Biochemist: The target is an RlpA-like protein double-psi beta-barrel domain-containing protein from Agaricomycetes.

Target sequence: MYALNAFFLFFVSMLVSGYAAPIRGGTGEATYYATGLGACGGVSHNTDFIVAVSLPIFNGFPGAGKNSNKNPICGKKLTAHYQGKDVTVTVVDSCPGCAKNDIDLSPSAFEKLAPLGKGRLSGVKWTLG

Starting antibody Fv: VH: EVQLVESGGGLVQPKGSLKLSCAASGFFFRYQEMNWVRQAPGKGLEWVARIEKKARLYVTYYADSVKDRFTISRDDSQSMLYLQMNNLKTEDTAMYYCVRTVPYYWGQGTSVTVSS VL: DIQMTQSPASLSASVGETVTITCRASGNVRDLLAWFQQKQGKSPQLLVYNANKLADGVPSRFSGSGSGTQYSLKINSLQPEDFGSYYCQHSFKLPSTFGGGTKLEIK

The predicted pose of the binder on its target:
């Protein structure tokens, strides 16, 4: 959250395409996908725990610019909660067809929350940071 | 139970066309990227084409050997994957598999023979 | 494009032996590597994903290892049902190429 001086926040807001609202979390659906080349320019790699977030979250993150590979959200940790289970994942991608608070997890990350046969989980609460 | 059932294979002459279908059931097809993989008789596996899910805007990819001749498509309302094959060559003779990659599941395949 | 070089192309072994099959990628595939078993006349079946994760229902005598450009599938205490062909495939980027395969035959 922004506990910054108003003067400093004003400068930061001028550098990003408009959102003062902190992107700290949301509640939505979770799905999974085959990992590959992502919007952050690389492949998630040596962890099994990665996530794609919606375009509103990805493009609205403070400091997002034209080059998606340079988006400050890239590499940020996201913790998802579902029915008493948690998984912490790294943001590596965007999901252009997702609703705002939906997340698309690597299969191993999804499996920390529920069996893959569920296909989709409703009411997944997640936080950035 | 997960099922992937391919159909539409057969014998076709060079420069002919054929459309393969794959009926999917037992999983949420619309959330899955899908692929075609082929295996020529007595040979190894060759990836042919991929189509992304709706969340990835249905982007398509092709192996160089089939680019501009084959078209992958899908119908999420019917849980169907397709491969339109045009200007077929004898080198396209193979068993064609419908493949879900997450988690991996392979159909039983449909055989295509391109021969005079 | 990343090419997968799989070795050996064929391998003879007896029941009870331990065998190792290798795949070398022409570029780093970041552990996004799967192993498949194909028995004669059947479609391939997943054995290992993400380099070292065993697929559901696969016996623990199978294991995957490696990182970067070098990956291996190990089969401990070979059983009669393990004979067939084995393929690696990367999913790091497209094209998602396969190794050339290893035919495992009974000695």
């Amino acid at each position: 959250m922004y506990a910054l001086n108003a003067f400093f926040l004003f400068f930061v807001s001028m550098l990003v395409s408009g959102y003062a609202a902190p992107i700290r979390g949301g509640t939505g659906e979770a799905t999974y996908y085959a990992t590959g080349l992502g919007a952050c320019g690389g492949v998630s790699h040596n962890t099994d725990f990665i996530v794609a977030v919606s375009l509103p979250i990805f493009n609205g993150f403070p400091g997002a610019g034209k080059n998606s590979n340079k988006n400050p959200i890239c590499g940020k940790k996201l913790t998802a909660h579902y029915q008493g289970k948690d998984v912490t994942v790294t943001v590596v991608d965007s999901c252009p067809g997702c609703a705002k608070n939906d997340i698309d997890l690597s299969p191993s990350a999804f499996e920390k929350l529920a069996p893959l046969g569920k296909g989709r989980l409703s009411g997944v609460k997640w936080t950035l940071g | 139970e997960v099922q992937l059932v391919e159909s539409g294979g057969g014998l076709v002459q060079p420069k002919g066309s054929l459309k393969l279908s794959c009926a999917a059931s037992g999983f949420f097809f619309r959330y899955q990227e899908m692929n075609w993989v082929r295996q020529a008789p007595g040979k190894g596996l060759e990836w042919v084409a991929r189509i992304e899910k709706k969340a990835r805007l249905y982007v398509t990819y092709y192996a160089d050997s089939v680019k501009d001749r084959f078209t992958i498509s899908r119908d999420d309302s019917q849980s169907m994957l397709y491969l339109q094959m045009n200007n077929l060559k004898t080198e396209d003779t193979a068993m064609y598999y419908c493949v879900r990659t997450v988690p991996y599941y392979w159909g039983q395949g449909t055989s295509v023979t391109v021969s005079s | 494009d990343i090419q997968m070089t799989q070795s050996p192309a064929s391998l003879s072994a007896s029941v009870g032996e331990t065998v190792t099959i290798t795949c070398r990628a022409s570029g780093n595939v970041r552990d996004l590597l799967a192993w498949f078993q194909q028995k004669q006349g059947k479609s391939p079946q997943l054995l290992v994903y993400n380099a070292n994760k065993l697929a559901d229902g696969v016996p623990s005598r199978f294991s995957g290892s490696g990182s970067g450009t070098q990956y291996s599938l190990k089969i401990n205490s070979l059983q009669p049902e393990d004979f067939g062909s084995y393929y690696c495939q990367h999913s790091f980027k497209l094209p998602s190429t396969f190794g050339g395969g290893t035919k495992l035959e009974i000695k």

Structural biologist: All structures and binding outcomes here are computed predictions, not experimental measurements.

Biochemist: Numbering sequentially along each chain, what do heavy-chain E33V and light-chain Y49T do?

Structural biologist: Together they are predicted to weaken binding. Heavy-chain Glu33, in CDR-H1, touches target Ala34 and hydrogen-bonds to its backbone, which a valine side chain cannot do. Light-chain Tyr49, in the framework, only grazes target Glu111. The variant cannot be placed reliably on the target, so either change could be responsible.

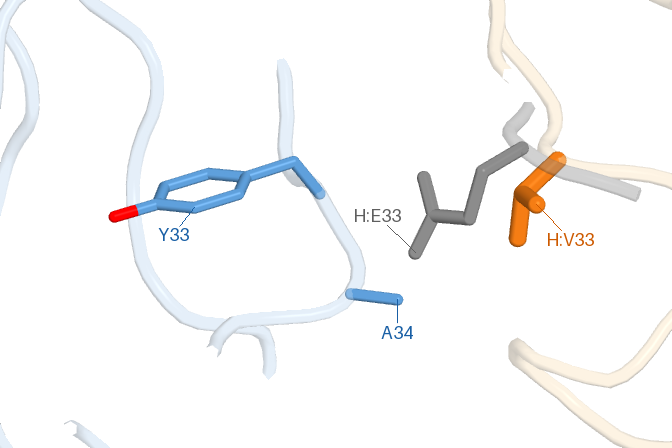
Heavy-chain E33V near target Tyr33 and Ala34, with the old side chain gray, the new one orange and target residues blue. Here and below, any dashes link polar atoms that lie close in one sampled model; the text goes by what most predictions agree on, which may be fewer bonds.

Biochemist: What about light-chain R30Y?

Structural biologist: It is predicted to stabilize the complex and joins the parent sequence. In CDR-L1, Arg30 lay against target His45. Tyr30 rests on target Val43 and makes a backbone hydrogen bond with His45, and the ring plausibly suits that hydrophobic valine. Contacts also appear elsewhere: heavy-chain Tyr31 and Leu57 reach target Gly119 and Gly97, respectively, and light-chain Asn50 meets target His45.

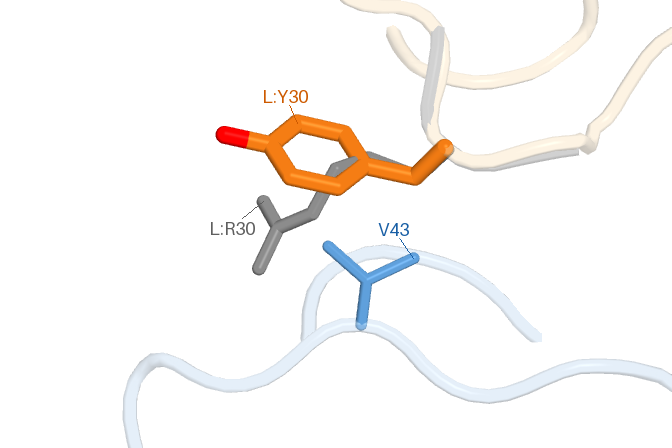
Light-chain R30Y near target Val43, with the old binder laid onto the new pose.

Biochemist: And Y30E at the same light-chain position?

Structural biologist: That variant is inferior by the score. Glu30 keeps the backbone hydrogen bond and touches both target Val43 and His45, so lost contacts don't explain it. A charged side chain may simply be a poorer neighbor for valine, which would fit the earlier arginine too.

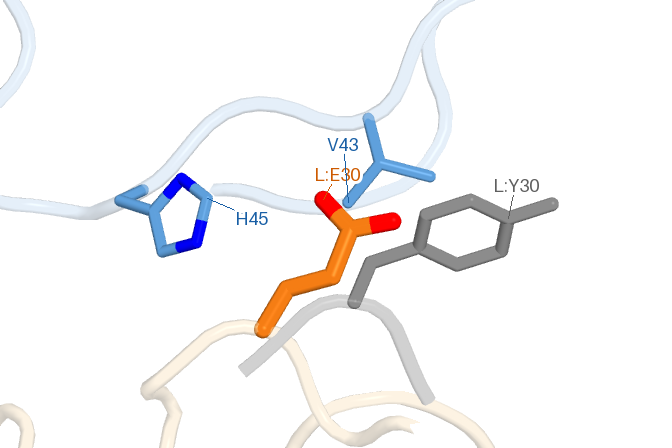
Light-chain Y30E beside target Val43 and His45.

Biochemist: Suppose heavy-chain V102A is paired with light-chain Y30N.

Structural biologist: Predicted binding is much weaker. Heavy-chain Val102, in CDR-H3, nestles against target Tyr32, Ala34 and Pro107, while light-chain Tyr30 covers target Val43. Both replacements are smaller and probably give up nonpolar contact, but no dependable pose emerges to show which matters more.

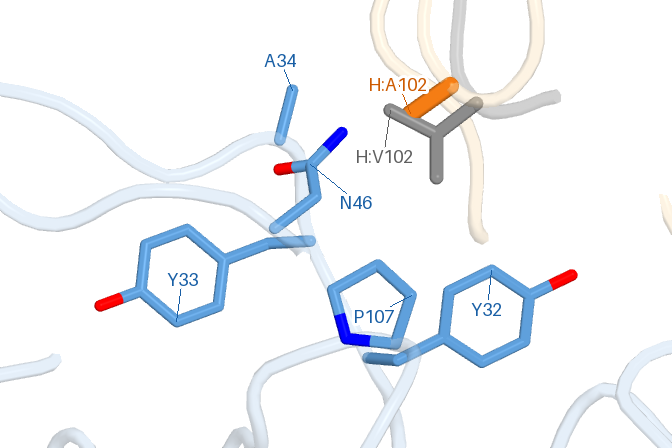
Heavy-chain V102A among target Tyr32, Tyr33, Ala34, Asn46 and Pro107.

Biochemist: How do heavy-chain L57R and V102I fare?

Structural biologist: They are predicted to destabilize the complex. Leu57, in CDR-H2, lies on target Pro96 and Gly97. Arg57 still touches Pro96 and hydrogen-bonds to its backbone, but leaves Gly97. Ile102 keeps target Ala34 and Pro107 yet loses Tyr32, and a hydrogen bond from light-chain Asn50 to target Thr47 disappears. The larger side chains may fit less snugly, though their effects cannot be separated.

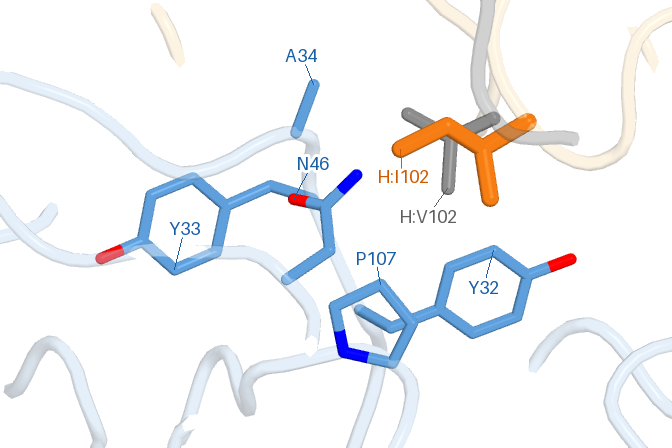
Heavy-chain V102I with target Tyr32, Tyr33, Ala34, Asn46 and Pro107.

Biochemist: What happens with heavy-chain F28T and R56S?

Structural biologist: The result is far inferior by the score. In the parent sequence, Phe28 of CDR-H1 leans on target Lys118, and Arg56 of CDR-H2 lies against target Tyr33 while forming salt bridges with Asp93 and Asp104. The variant's placement is uncertain, but two short polar side chains would be unlikely to preserve those interactions.

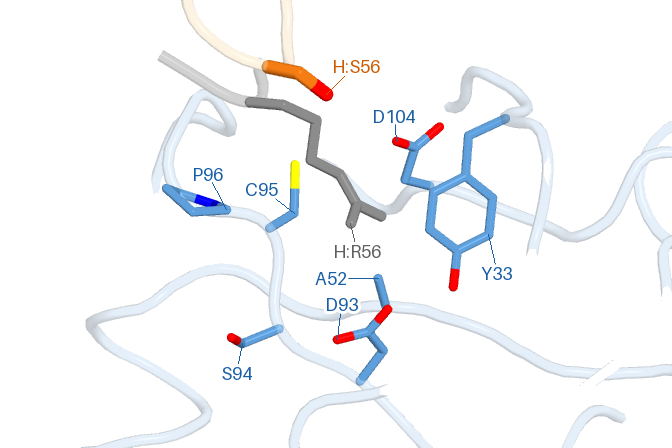
Heavy-chain R56S facing target Tyr33, Ala52, Asp93, Ser94, Cys95, Pro96 and Asp104.

Biochemist: And lysines in the heavy chain, R56K and L57K?

Structural biologist: These are predicted to weaken binding greatly, leaving no trustworthy pose. Lys56 retains a positive charge for the target's aspartates, but lacks the flat guanidinium group that can lie against target Tyr33. Lys57 puts a charge where leucine covered target Pro96 and Gly97. Keeping the charge at 56 is not enough in this pairing.

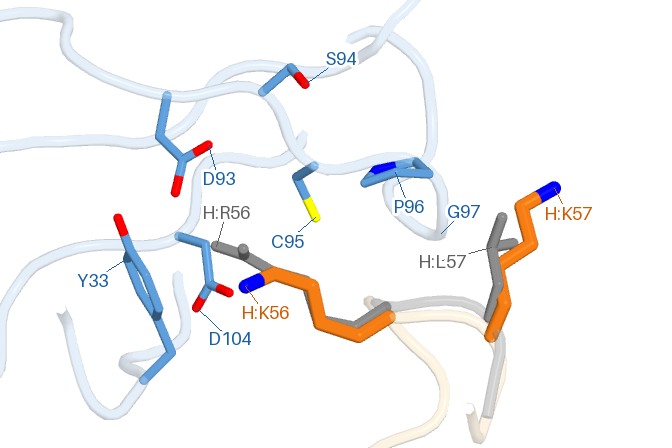
Heavy-chain R56K and L57K near target Tyr33, Asp93, Ser94, Cys95, Pro96, Gly97 and Asp104.

Biochemist: What comes of heavy-chain E33N with R56F?

Structural biologist: A large destabilization of the complex is predicted. Asn33 is shorter than glutamate and might not reach the backbone of target Ala34. Phe56 offers a ring to target Tyr33, but nothing polar to Asp93 or Asp104. That is chemical inference only, since the new contacts are unresolved.

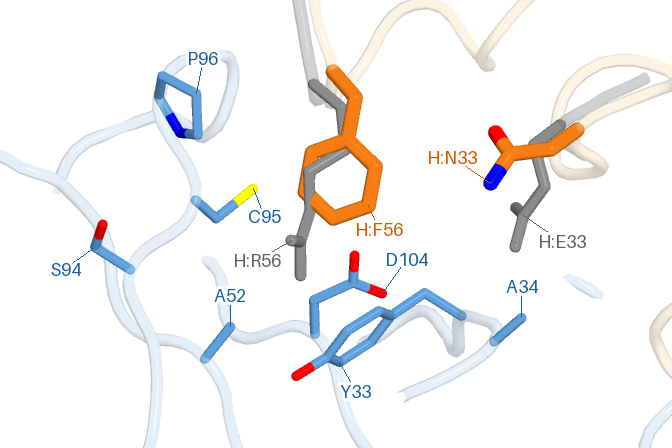
Heavy-chain R56F and E33N near target Tyr33, Ala34, Ala52, Ser94, Cys95, Pro96 and Asp104.

Biochemist: How about heavy-chain R56W with light-chain K53T?

Structural biologist: This pair is predicted to strengthen binding greatly, and both changes enter the parent sequence. Heavy-chain Trp56 gives up the salt bridges, but spreads over target Tyr33, Cys95 and Pro96 and hydrogen-bonds to Asp104. Tryptophan combines a broad face with a hydrogen-bond donor, as arginine does to a degree and serine, lysine and phenylalanine do not. In CDR-L2, Lys53 had no persistent contact and Thr53 just brushes target Thr47. The contacts point toward tryptophan, but neither change is tested alone.

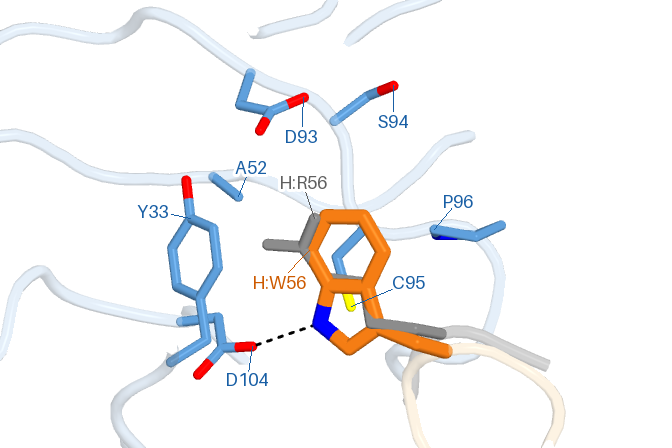
Heavy-chain R56W with target Tyr33, Ala52, Asp93, Ser94, Cys95, Pro96 and Asp104.

Biochemist: What does heavy-chain L57F do next door?

Structural biologist: By the score, it is far inferior. Phe57 touches target Pro96 and Gly97 just as leucine did, so the contacts leave the drop unexplained. Leucine's size and shape may matter, as the arginine and lysine variants also fell behind, although those carried second changes.

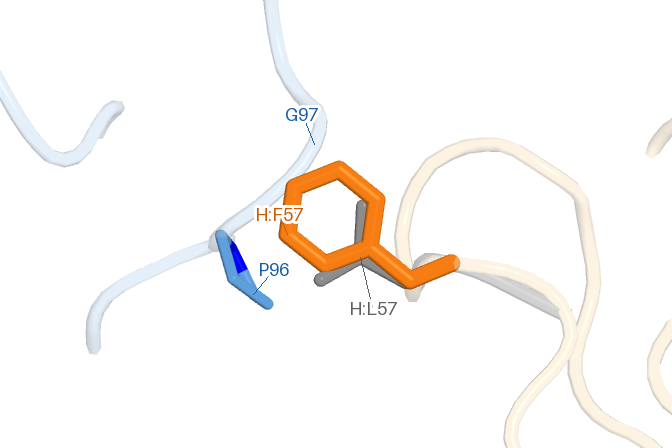
Heavy-chain L57F against target Pro96 and Gly97.

Biochemist: And heavy-chain Q32M with light-chain V29I?

Structural biologist: Binding is predicted to weaken. Heavy-chain Gln32, in CDR-H1, hydrogen-bonds to target Tyr32, whereas methionine merely rests against it. Light-chain position 29, in CDR-L1, has no lasting target contact with either side chain. The lost hydrogen bond is a plausible cause, though isoleucine could act indirectly through its loop.

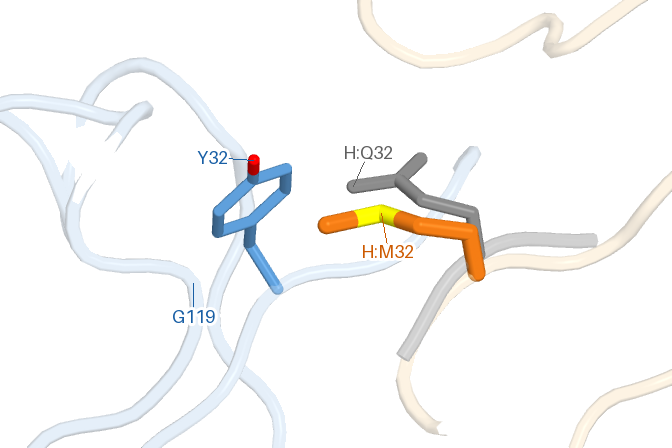
Heavy-chain Q32M near target Tyr32 and Gly119.

Biochemist: What about heavy-chain F28Y alone?

Structural biologist: It is about level by the score, so the parent sequence stays. Tyr28 lies along target Lys118 as phenylalanine did, and the added hydroxyl appears to bring little.

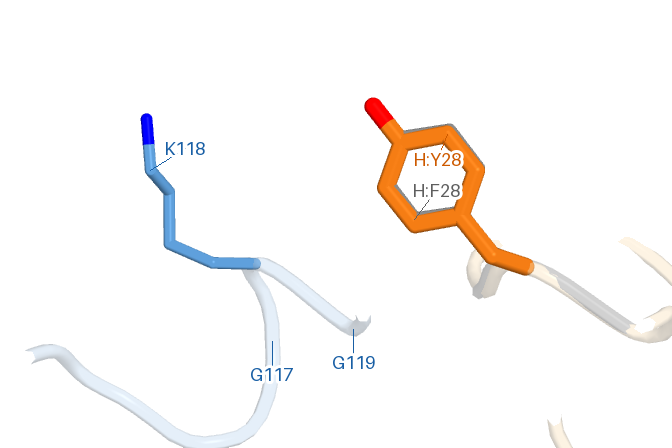
Heavy-chain F28Y beside target Gly117, Lys118 and Gly119.

Biochemist: And heavy-chain F28Y together with P103K?

Structural biologist: This combination is predicted to stabilize the complex, and both changes are carried forward. Tyr28 again meets target Lys118. Since that change was neutral alone, P103K probably drives the gain, at least alongside tyrosine. Yet in CDR-H3, Pro103 sat against target Leu116 and Lys103 hardly reaches it.

The benefit may be indirect, with removal of the rigid proline letting the loop resettle. Heavy-chain Gln32, Glu33 and Thr101 gain contact with target Tyr32, Tyr33 and Ala34, respectively. Meanwhile heavy-chain Val102 leaves target Pro107, and light-chain Tyr49 largely withdraws from target Thr47.

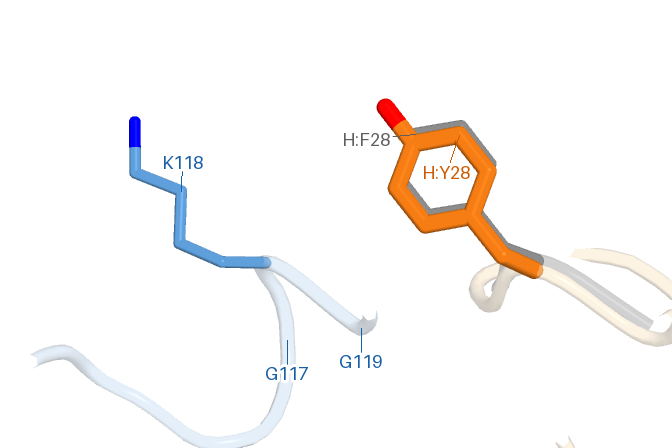
Heavy-chain F28Y with target Gly117, Lys118 and Gly119.

Biochemist: What do heavy-chain K54R and light-chain Y49F do?

Structural biologist: Predicted binding is essentially unchanged, and neither is kept. Heavy-chain position 54, in CDR-H2, only skims target Gly97 as lysine or arginine. Light-chain Phe49 makes fuller contact with target Thr47 than tyrosine did, with no evident net benefit.

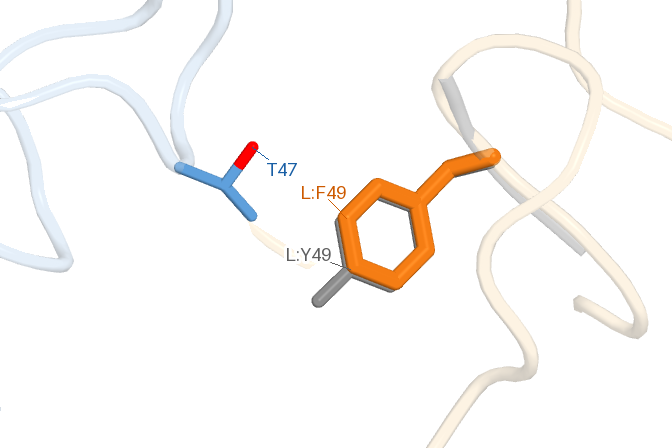
Light-chain Y49F next to target Thr47.

Biochemist: Which design is best overall?

Structural biologist: The one carrying heavy-chain F28Y, R56W and P103K with light-chain R30Y and K53T. It is far superior to the start by the score, and its interface is predicted with confidence.

Final sequence: VH: EVQLVESGGGLVQPKGSLKLSCAASGFYFRYQEMNWVRQAPGKGLEWVARIEKKAWLYVTYYADSVKDRFTISRDDSQSMLYLQMNNLKTEDTAMYYCVRTVKYYWGQGTSVTVSS VL: DIQMTQSPASLSASVGETVTITCRASGNVYDLLAWFQQKQGKSPQLLVYNANTLADGVPSRFSGSGSGTQYSLKINSLQPEDFGSYYCQHSFKLPSTFGGGTKLEIK

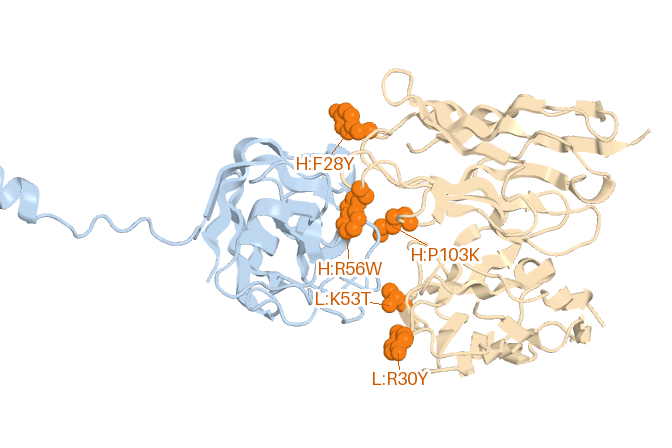
The whole final complex, with the target pale blue, the binder pale orange and side chains that differ from the start as orange spheres.

Biochemist: So what does this target want from a binder?

Structural biologist: The predictions favor a broad ring with a hydrogen-bond donor at heavy-chain 56, covering target Tyr33, Cys95 and Pro96 while reaching Asp104. Around it, heavy-chain Lys53 forms a salt bridge to target Asp104, Ala55 pairs backbones with Gly97, and Leu57 covers Pro96 and Gly97.

Along target Tyr32 to Ala34, they favor polar heavy-chain Gln32 and Glu33, compact Val102, and lysine over proline at 103. Aromatics suit the edges: heavy-chain 28 on target Lys118, heavy-chain Tyr31 on target Thr31 and Arg120, and light-chain Tyr30 and Phe92 on target Val43.

The clearest things to avoid are phenylalanine at heavy-chain 57 and a charge at light-chain 30. With less certainty, because the changes came in pairs, the predictions also disfavor positive charge at heavy-chain 57, serine, lysine or phenylalanine at 56, resizing Val102, and replacing Gln32 or Glu33.